The binder covered a patch of loops, strands and helical residues on the aerobic-type carbon monoxide dehydrogenase small subunit CoxS/CutS-like protein from Pyrobaculum. This surface mixed nonpolar side chains with charged ones and with exposed backbone available for hydrogen bonding. All structures and changes in binding described here were computed, and none was confirmed by measurement.

Target sequence: MRISLRVNGVLYEVDVEPRRLLVHVLRELGFTSVRVGCDTATCGACTVLMNGRPVKSCNVLAVQADGAEIYTIEHNDEVMSRLKESFKRNHAAQCGYCTSGMLLTSYHLVKRGVKSEVEIVEGISGVLCRCTGYQNVVKAVKEAAGL

Starting minibinder, 84 residues: PSAEALRRAVDAMKRIYDDPYDADDLEALDNVPYDDLDDDAIAVIAKALTRVRRALEARGRDYDENHEYGSPQSTVVDTIRALQ

Co-folded model of the target and the binder:
């Protein structure tokens, strides 16, 4: 099947088998920061933004993403750079959890103008696997959002 | 038979986000001949999976860490894995 993906602002048209996972198509296009870290869809290493929402790309068929806008951590604009530095300062990059997924979820929150800690907690709790140190993530996102 | 199995699986997916853990619905999902599906059948499954995902997102449950058998989250994961 022929599908269209807009990845980090660049349009790609690709032919994919309907069973093909989105993560593998993205890696073939050169977006190798998107990784398969487990075979149970639990680690979040494959997380991307799809149409503004964090999704596990190993849990999406590529044909489901036809016409979608996708962001990966290779999209390193001013907000992402600020967020990465804030994560480092606040020790929010914990082992055993997918940091790329947390960064992309947090990027989503900052870009939409998150205004409160409650919104941050809700946003990171409802879209990604829990990180045992996510209070540090909350602190990092508050700092990056100017709260 | 393949068309009937597919229809029952799609119907099960429509119910799973409001009435999870139903044994007949889970059996219907297990009875799909995933290895034998043609491209049109896979597109039907893909559309049904998208509906489940959107229902989960509307309820704030998209990335629940708990993947209990029969949950909507587990259903999406298990179905995609069965297609692999």
């Amino acid at each position: 099947m022929r599908i269209s993906l807009r990845v980090n602002g660049v349009l790609y048209e690709v032919d994919v088998e309907p069973r093909r996972l989105l993560v593998h198509v993205l890696r073939e296009l050169g977006f190798t920061s998107v990784r398969v870290g487990c075979d149970t869809a639990t680690c979040g290493a494959c997380t991307v933004l799809m149409n503004g929402r964090p999704v596990k790309s190993c849990n999406v068929l590529a044909v489901q993403a036809d016409g979608a806008e996708i962001y990966t951590i290779e999209h390193n604009d001013e907000v992402m750079s600020r967020l990465k530095e804030s994560f480092k300062r606040n020790h929010a990059a914990q082992c055993g959890y997918c940091t790329s997924g947390m960064l992309l979820t947090s990027y989503h929150l900052v870009k939409r103008g998150v205004k409160s800690e409650v919104e941050i907690v809700e946003g990171i709790s409802g879209v990604l696997c829990r990180c045992t140190g996510y209070q540090n993530v909350v602190k990092a996102v508050k700092e990056a959002a100017g709260l | 038979p393949s068309a009937e199995a597919l229809r029952r699986a799609v119907d099960a997916m429509k119910r799973i986000y409001d009435d999870p853990y139903d044994a007949d619905d889970l059996e219907a999902l297990d009875n799909v001949p995933y290895d034998d599906l043609d491209d049109d059948a896979i597109a039907v499954i893909a559309k049904a999976l998208t509906r489940v995902r959107r229902a989960l997102e509307a309820r704030g449950r998209d990335y629940d860490e708990n993947h209990e058998y029969g949950s909507p989250q587990s259903t999406v994961v298990d179905t995609i894995r069965a297609l692999q």

At the start, binder helix 3 ran across target P18, Q64, N59 and R53, while helix 4 lay against target N59, L61 and D39. Four binder residues hydrogen-bonded to target R19, and a loop between the two helices added contacts through binder Y63 and E65. Mutations always refer to the binder, and each trial was built on and compared with the best design so far.

## Trial 1: Y63E

In the Y63E variant, predicted recognition of the target was poorer than in the starting design. The loop tyrosine had hydrogen-bonded to the backbone of target P54, V55 and K56 and rested against those residues and L128. Glutamate touched only target R53, and the binder shifted. Its short, charged side chain probably could not replace a broad ring tipped with a hydrogen-bond donor.

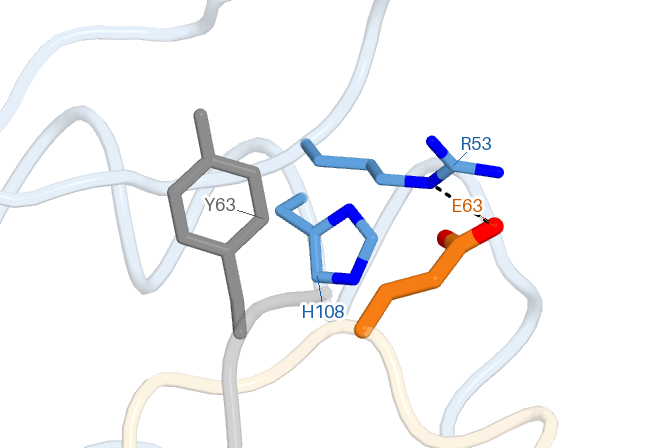
Y63E near target R53 and H108, with the old binder laid onto the new pose, the old side chain gray, the new one orange and target residues blue. Each close-up shows one of several predicted models, with close polar atoms joined by dashes; the description keeps to bonds found in a majority of the models.

## Trial 2: A46K/E65R

For A46K/E65R, the computed verdict was strongly detrimental. Binder A46, in helix 3, had grazed target L61, V63 and Q64, while binder E65 had formed a salt bridge with target R130. The variant could not be placed reliably. Lysine may have crowded a largely nonpolar spot, or arginine may have repelled target R130, but the trial did not separate these possibilities.

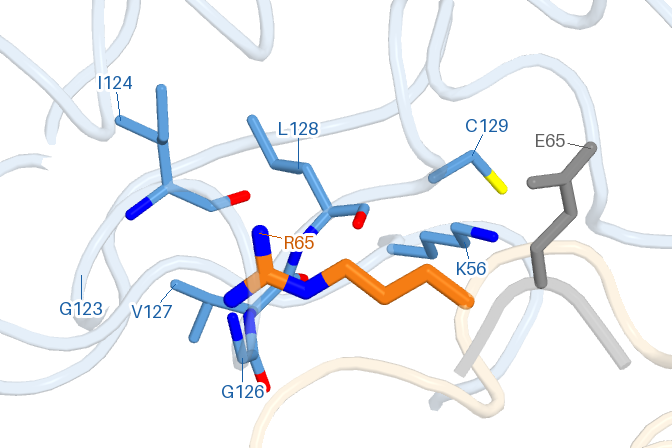
E65R laid onto the earlier pose, near target K56, G126, V127 and L128.

## Trial 3: L49Y

The L49Y variant's predicted affinity decreased sharply. Binder L49, in helix 3, had only brushed target Q64, yet with tyrosine no dependable binding arrangement emerged. That faint contact did not explain so large a loss.

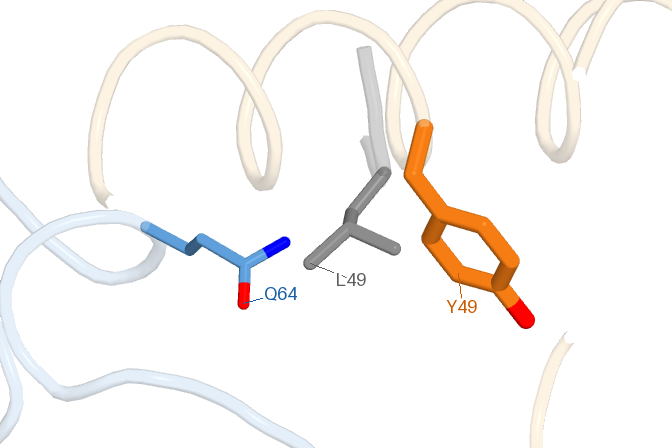
L49Y laid onto the earlier pose, beside target Q64.

## Trial 4: L49I

Next came L49I, predicted to reduce binding greatly. Isoleucine kept leucine's size and nonpolar character at the position beside target Q64, but the binder's placement again became uncertain. Extra bulk therefore could not account for both results. Shape may have mattered, since isoleucine branches closer to the backbone.

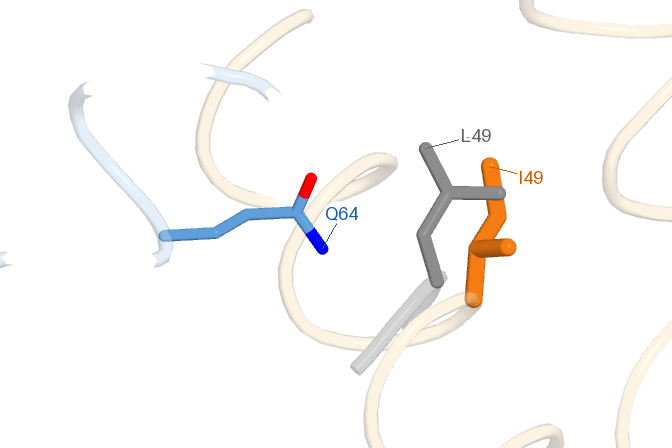
L49I laid onto the earlier pose, beside target Q64.

## Trial 5: L49A

With L49A, modelled recognition was far poorer than in the best design so far. Trimming the side chain that had brushed target Q64 also left no trustworthy pose. Larger, equal-sized and smaller replacements had all fared badly, suggesting that leucine's exact shape supported the binder's own packing.

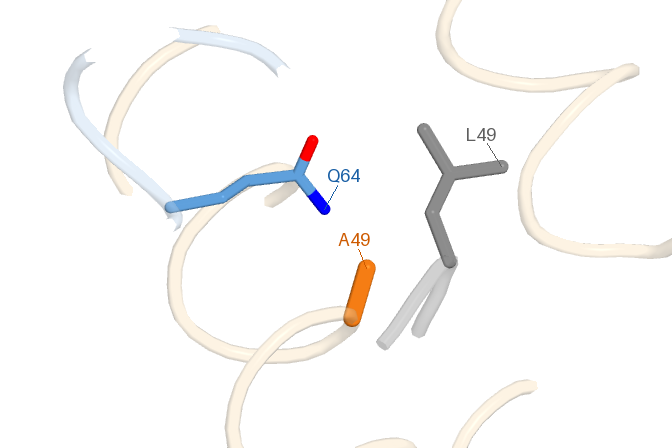
L49A beside target Q64.

## Trial 6: Y34W

The predicted verdict on Y34W was severely detrimental. Binder Y34, in a loop, had hydrogen-bonded to target R19 through its backbone, and the variant had no reliable placement. Tryptophan offers the same backbone groups, so its larger ring may have acted indirectly by distorting the loop.

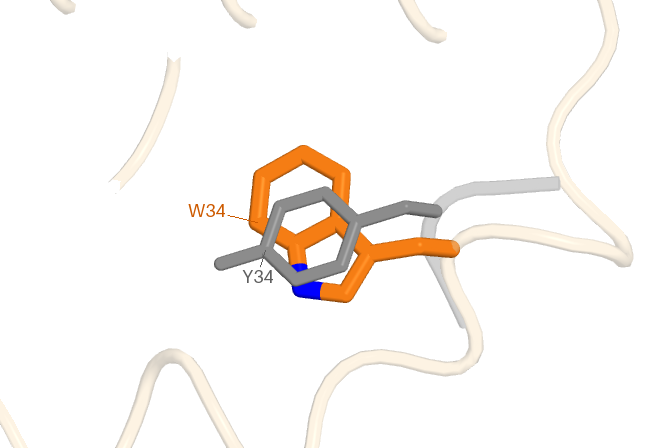
Y34W, with no target residue close enough to be drawn.

## Trial 7: E57L/L83A

The E57L/L83A variant's expected affinity was roughly maintained, and the pair was not kept. In helix 3, leucine lay against target R53 as glutamate had. In helix 4, binder position 83 lost its backbone hydrogen bond to target R19, while elsewhere binder E65 gained a salt bridge with target R53. These changes may have cancelled, or each may have mattered little.

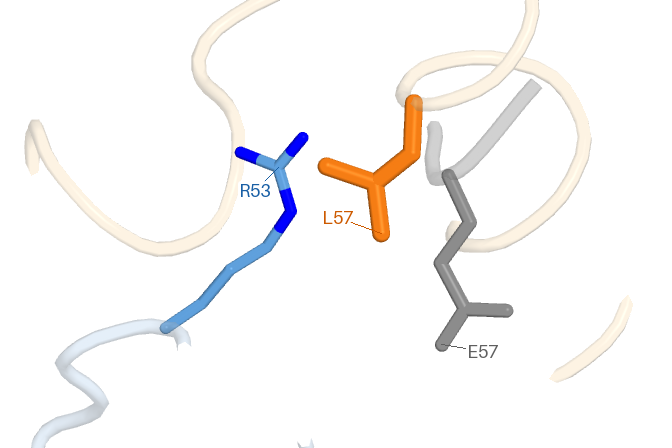
E57L beside target R53, with the old binder laid onto the new pose.

## Trial 8: I80M

For I80M, the prediction was much weaker binding. Binder I80, in helix 4, had nestled against target N59 and L61, whereas methionine gave no credible complex. A longer, more flexible chain plausibly fitted this spot less well than compact, branched isoleucine.

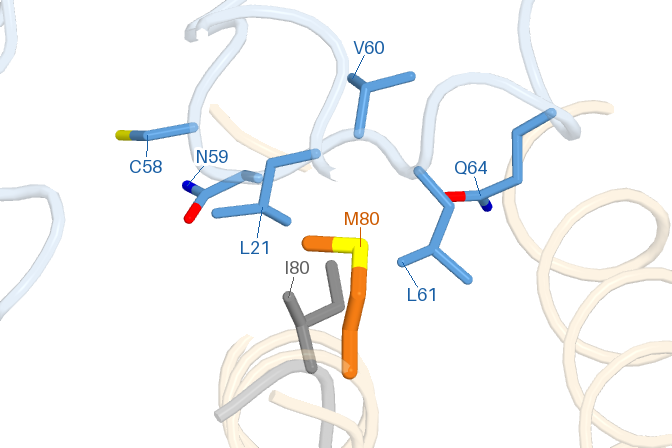
I80M among target L21, C58, N59, V60, L61 and Q64.

## Trial 9: A46H

In the A46H variant, computed recognition was far poorer. Alanine had sat lightly against target L61, V63 and Q64, and with histidine the binder could not be positioned with confidence. Helix 3 probably passed too close to the target here to admit a large side chain, a reading also consistent with the lysine in trial 2.

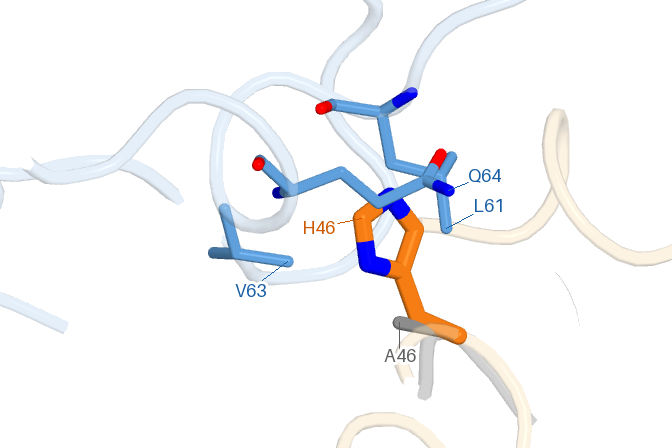
A46H laid onto the earlier pose, facing target L61, V63 and Q64.

## Trial 10: E57Q

The computed verdict on E57Q was beneficial, and it replaced the start as the best design so far. Glutamine leaned on target R53 as glutamate had, but the pose shifted. Binder Y63 gained a hydrogen bond to target T47 and packing against target T47 and G126.

Removing a negative charge beside arginine might seem costly, but glutamate had shown no salt bridge there. Neutrality alone was a doubtful explanation, since leucine had brought no gain when paired with L83A. Polar, uncharged glutamine perhaps allowed a pose that seated the tyrosine better.

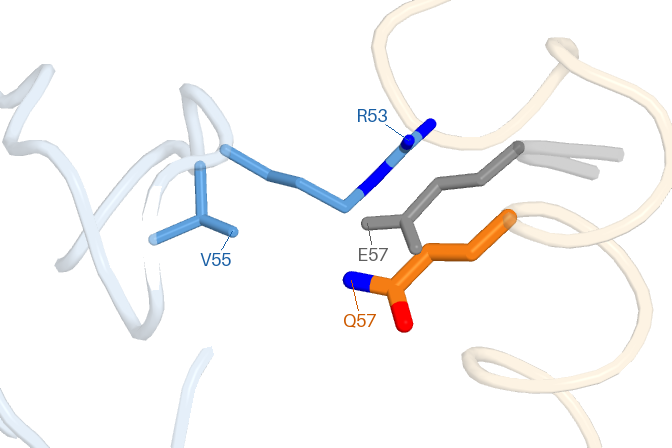
E57Q beside target R53 and V55.

## Trial 11: A43L/R61E

The A43L/R61E variant's predicted affinity increased, and both mutations were carried forward with E57Q. Binder A43, in helix 3, had made no lasting contact, whereas leucine reached target M1, P18 and V63. Binder loop position 61 had no stable contact before or after. Covering a nonpolar patch with leucine offered a plausible explanation, but neither mutation was tested alone, so the credit belonged to the pair.

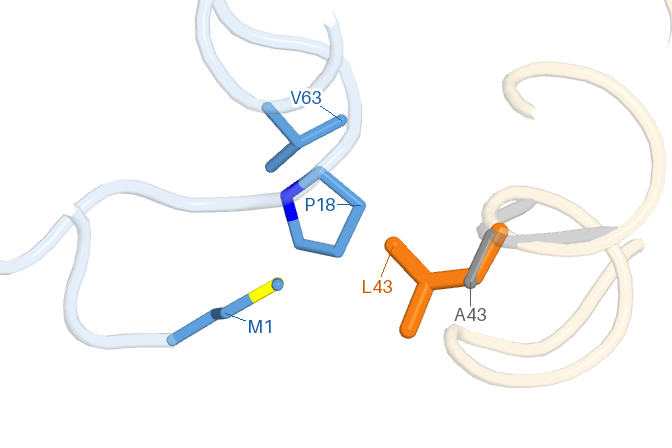
A43L with target M1, P18 and V63.

## Trial 12: K14S

K14S was predicted to do essentially nothing to binding and was not retained. Neither residue at this helix 1 position engaged the target. Elsewhere, binder H67 gained contact with target T42 and binder V77 lost contact with target T40, apparently an even exchange.

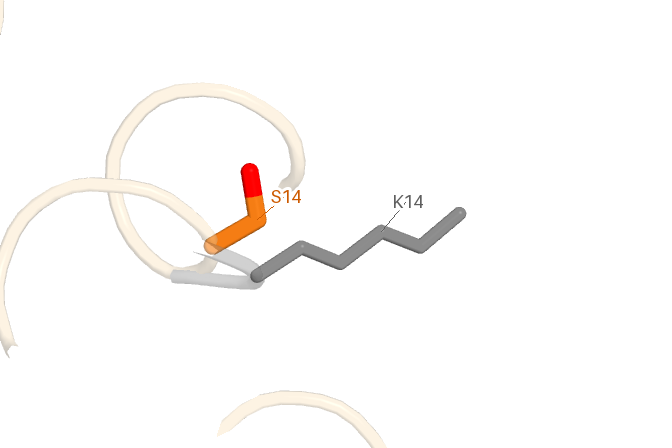
K14S, with no target residue near enough to be drawn.

## Trial 13: D25A

With D25A, predicted recognition was poorer than in the best design so far. This helix 2 position made no persistent target contact in either form. Nevertheless, binder Y63 lost its hydrogen bond to target T47 and its packing against target T47 and P54, while binder V77 picked up target A41. The effect seemed indirect, and the contacts did not reveal its route.

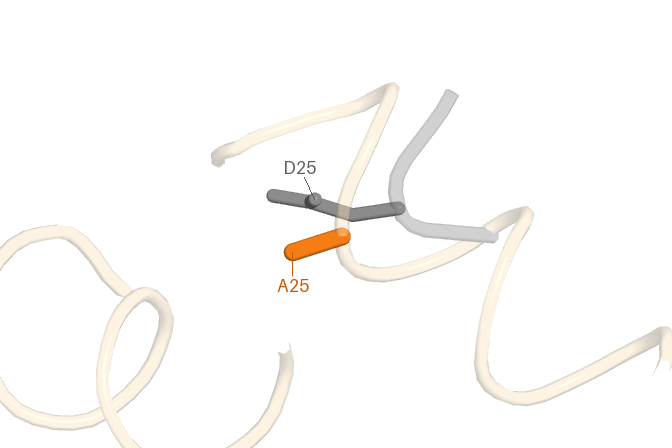
D25A, with no target residue within drawing range.

## Trial 14: N66D/E68H

For N66D/E68H, the modelled verdict was strongly detrimental. Neither loop position held the target before or after, but the binder moved. Binder A46 and T50 lost hydrogen bonds to target Q64, and binder R53 lost its bond to the backbone of target N59. Binder Q73 bonded to both target residues instead, and binder V77 met target N59, apparently without making up for the loosening of helix 3.

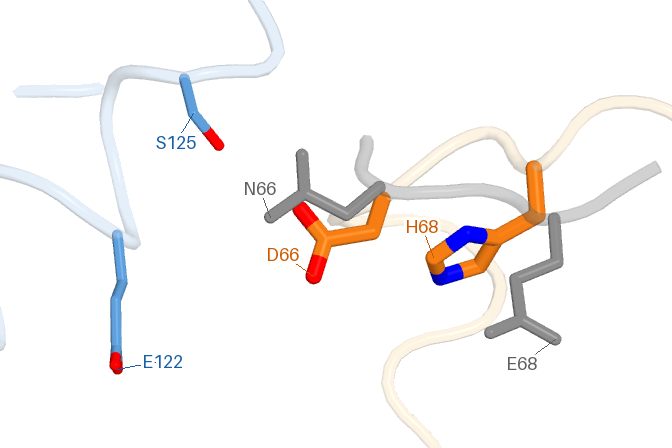
N66D/E68H with target E122 and S125, the old binder laid onto the new pose.

## Trial 15: E65V/V76S

The E65V/V76S variant's computed affinity fell steeply. By now binder E65 only skimmed target T42, K56, S125, G126 and L128, and binder V76, in helix 4, grazed target N59. The variant yielded no reliable pose. Those light contacts explained little, though either change in polarity could have unsettled the binder's own structure.

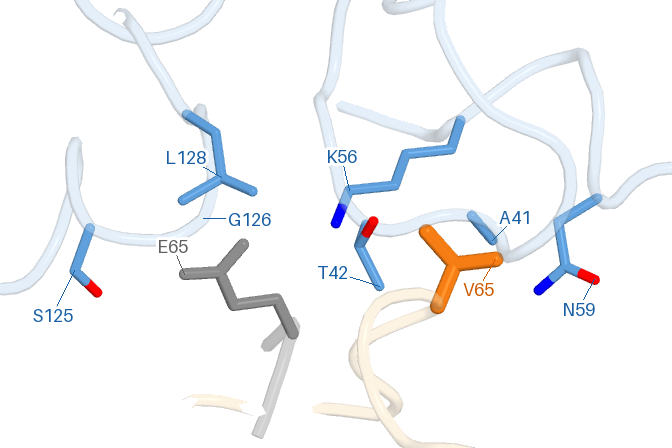
E65V laid onto the earlier pose, near target T42, K56, S125, G126 and L128.

## Trial 16: D64G/E68H

The prediction for D64G/E68H was greatly reduced binding. Both loop positions had lacked stable contacts. In the shifted pose, glycine brushed target P54 and histidine brushed target A41 and K56. Binder N66 and Q73 gained hydrogen bonds to target K56 and N59, respectively, but binder A46, R53 and Y63 lost theirs to target Q64, N59 and T47. As in trial 14, the new bonds seemed poor substitutes. Both trials included E68H, but neither isolated it.

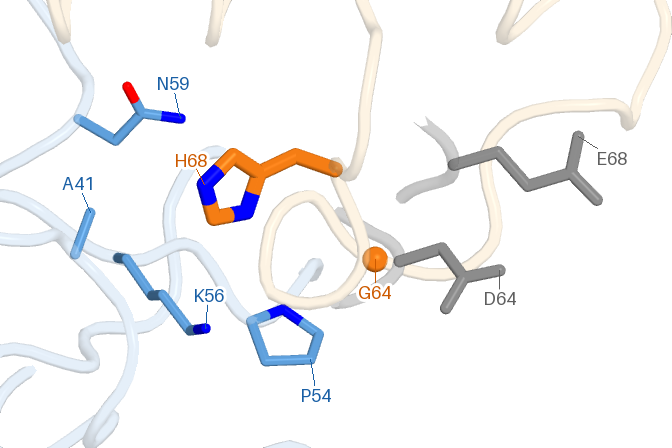
D64G/E68H near target A41, P54, K56 and N59, with the old binder laid onto the new pose.

## The final design

The best design overall was A43L/E57Q/R61E, from trial 11. It was predicted to bind far better than the start, with a confidently modelled interface.

Final sequence: PSAEALRRAVDAMKRIYDDPYDADDLEALDNVPYDDLDDDAILVIAKALTRVRRALQARGEDYDENHEYGSPQSTVVDTIRALQ

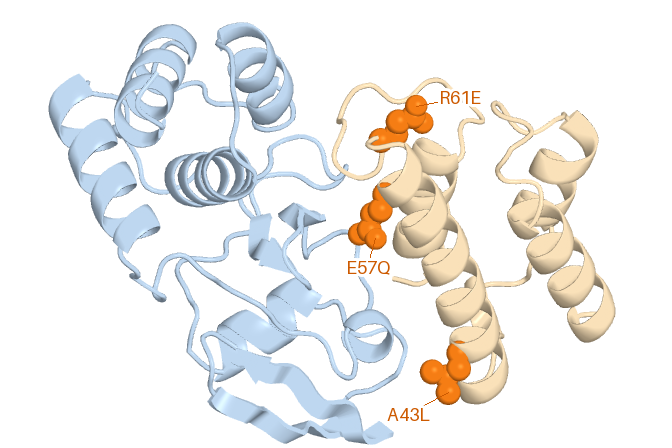
The final complex, with the target pale blue, the binder pale orange and the side chains changed by A43L/E57Q/R61E as orange spheres.

The predictions favored a binder that combined close nonpolar packing with well-placed hydrogen bonds. On helix 3, that meant nonpolar I42 and L43 around target P18, a small A46, polar T50 and R53 bonding to target Q64 and N59, and neutral Q57 beside target R53. The binder's aromatic Y63 lay over target P54 to K56 and bonded to target T47. On helix 4, branched I80 fitted against target N59 and L61, and binder R81 reached the backbone of target D39. Binder Y34, L37, L83 and Q84 held target R19, mostly through their backbones.

The predictions disfavored bulk at binder position 46, glutamate at 63, and even conservative replacements of Y34, L49 or I80. They also argued for caution at binder D25 and in the binder loop from 64 to 68, where variants altered at residues with little target contact lost hydrogen bonds elsewhere or could not be placed at all.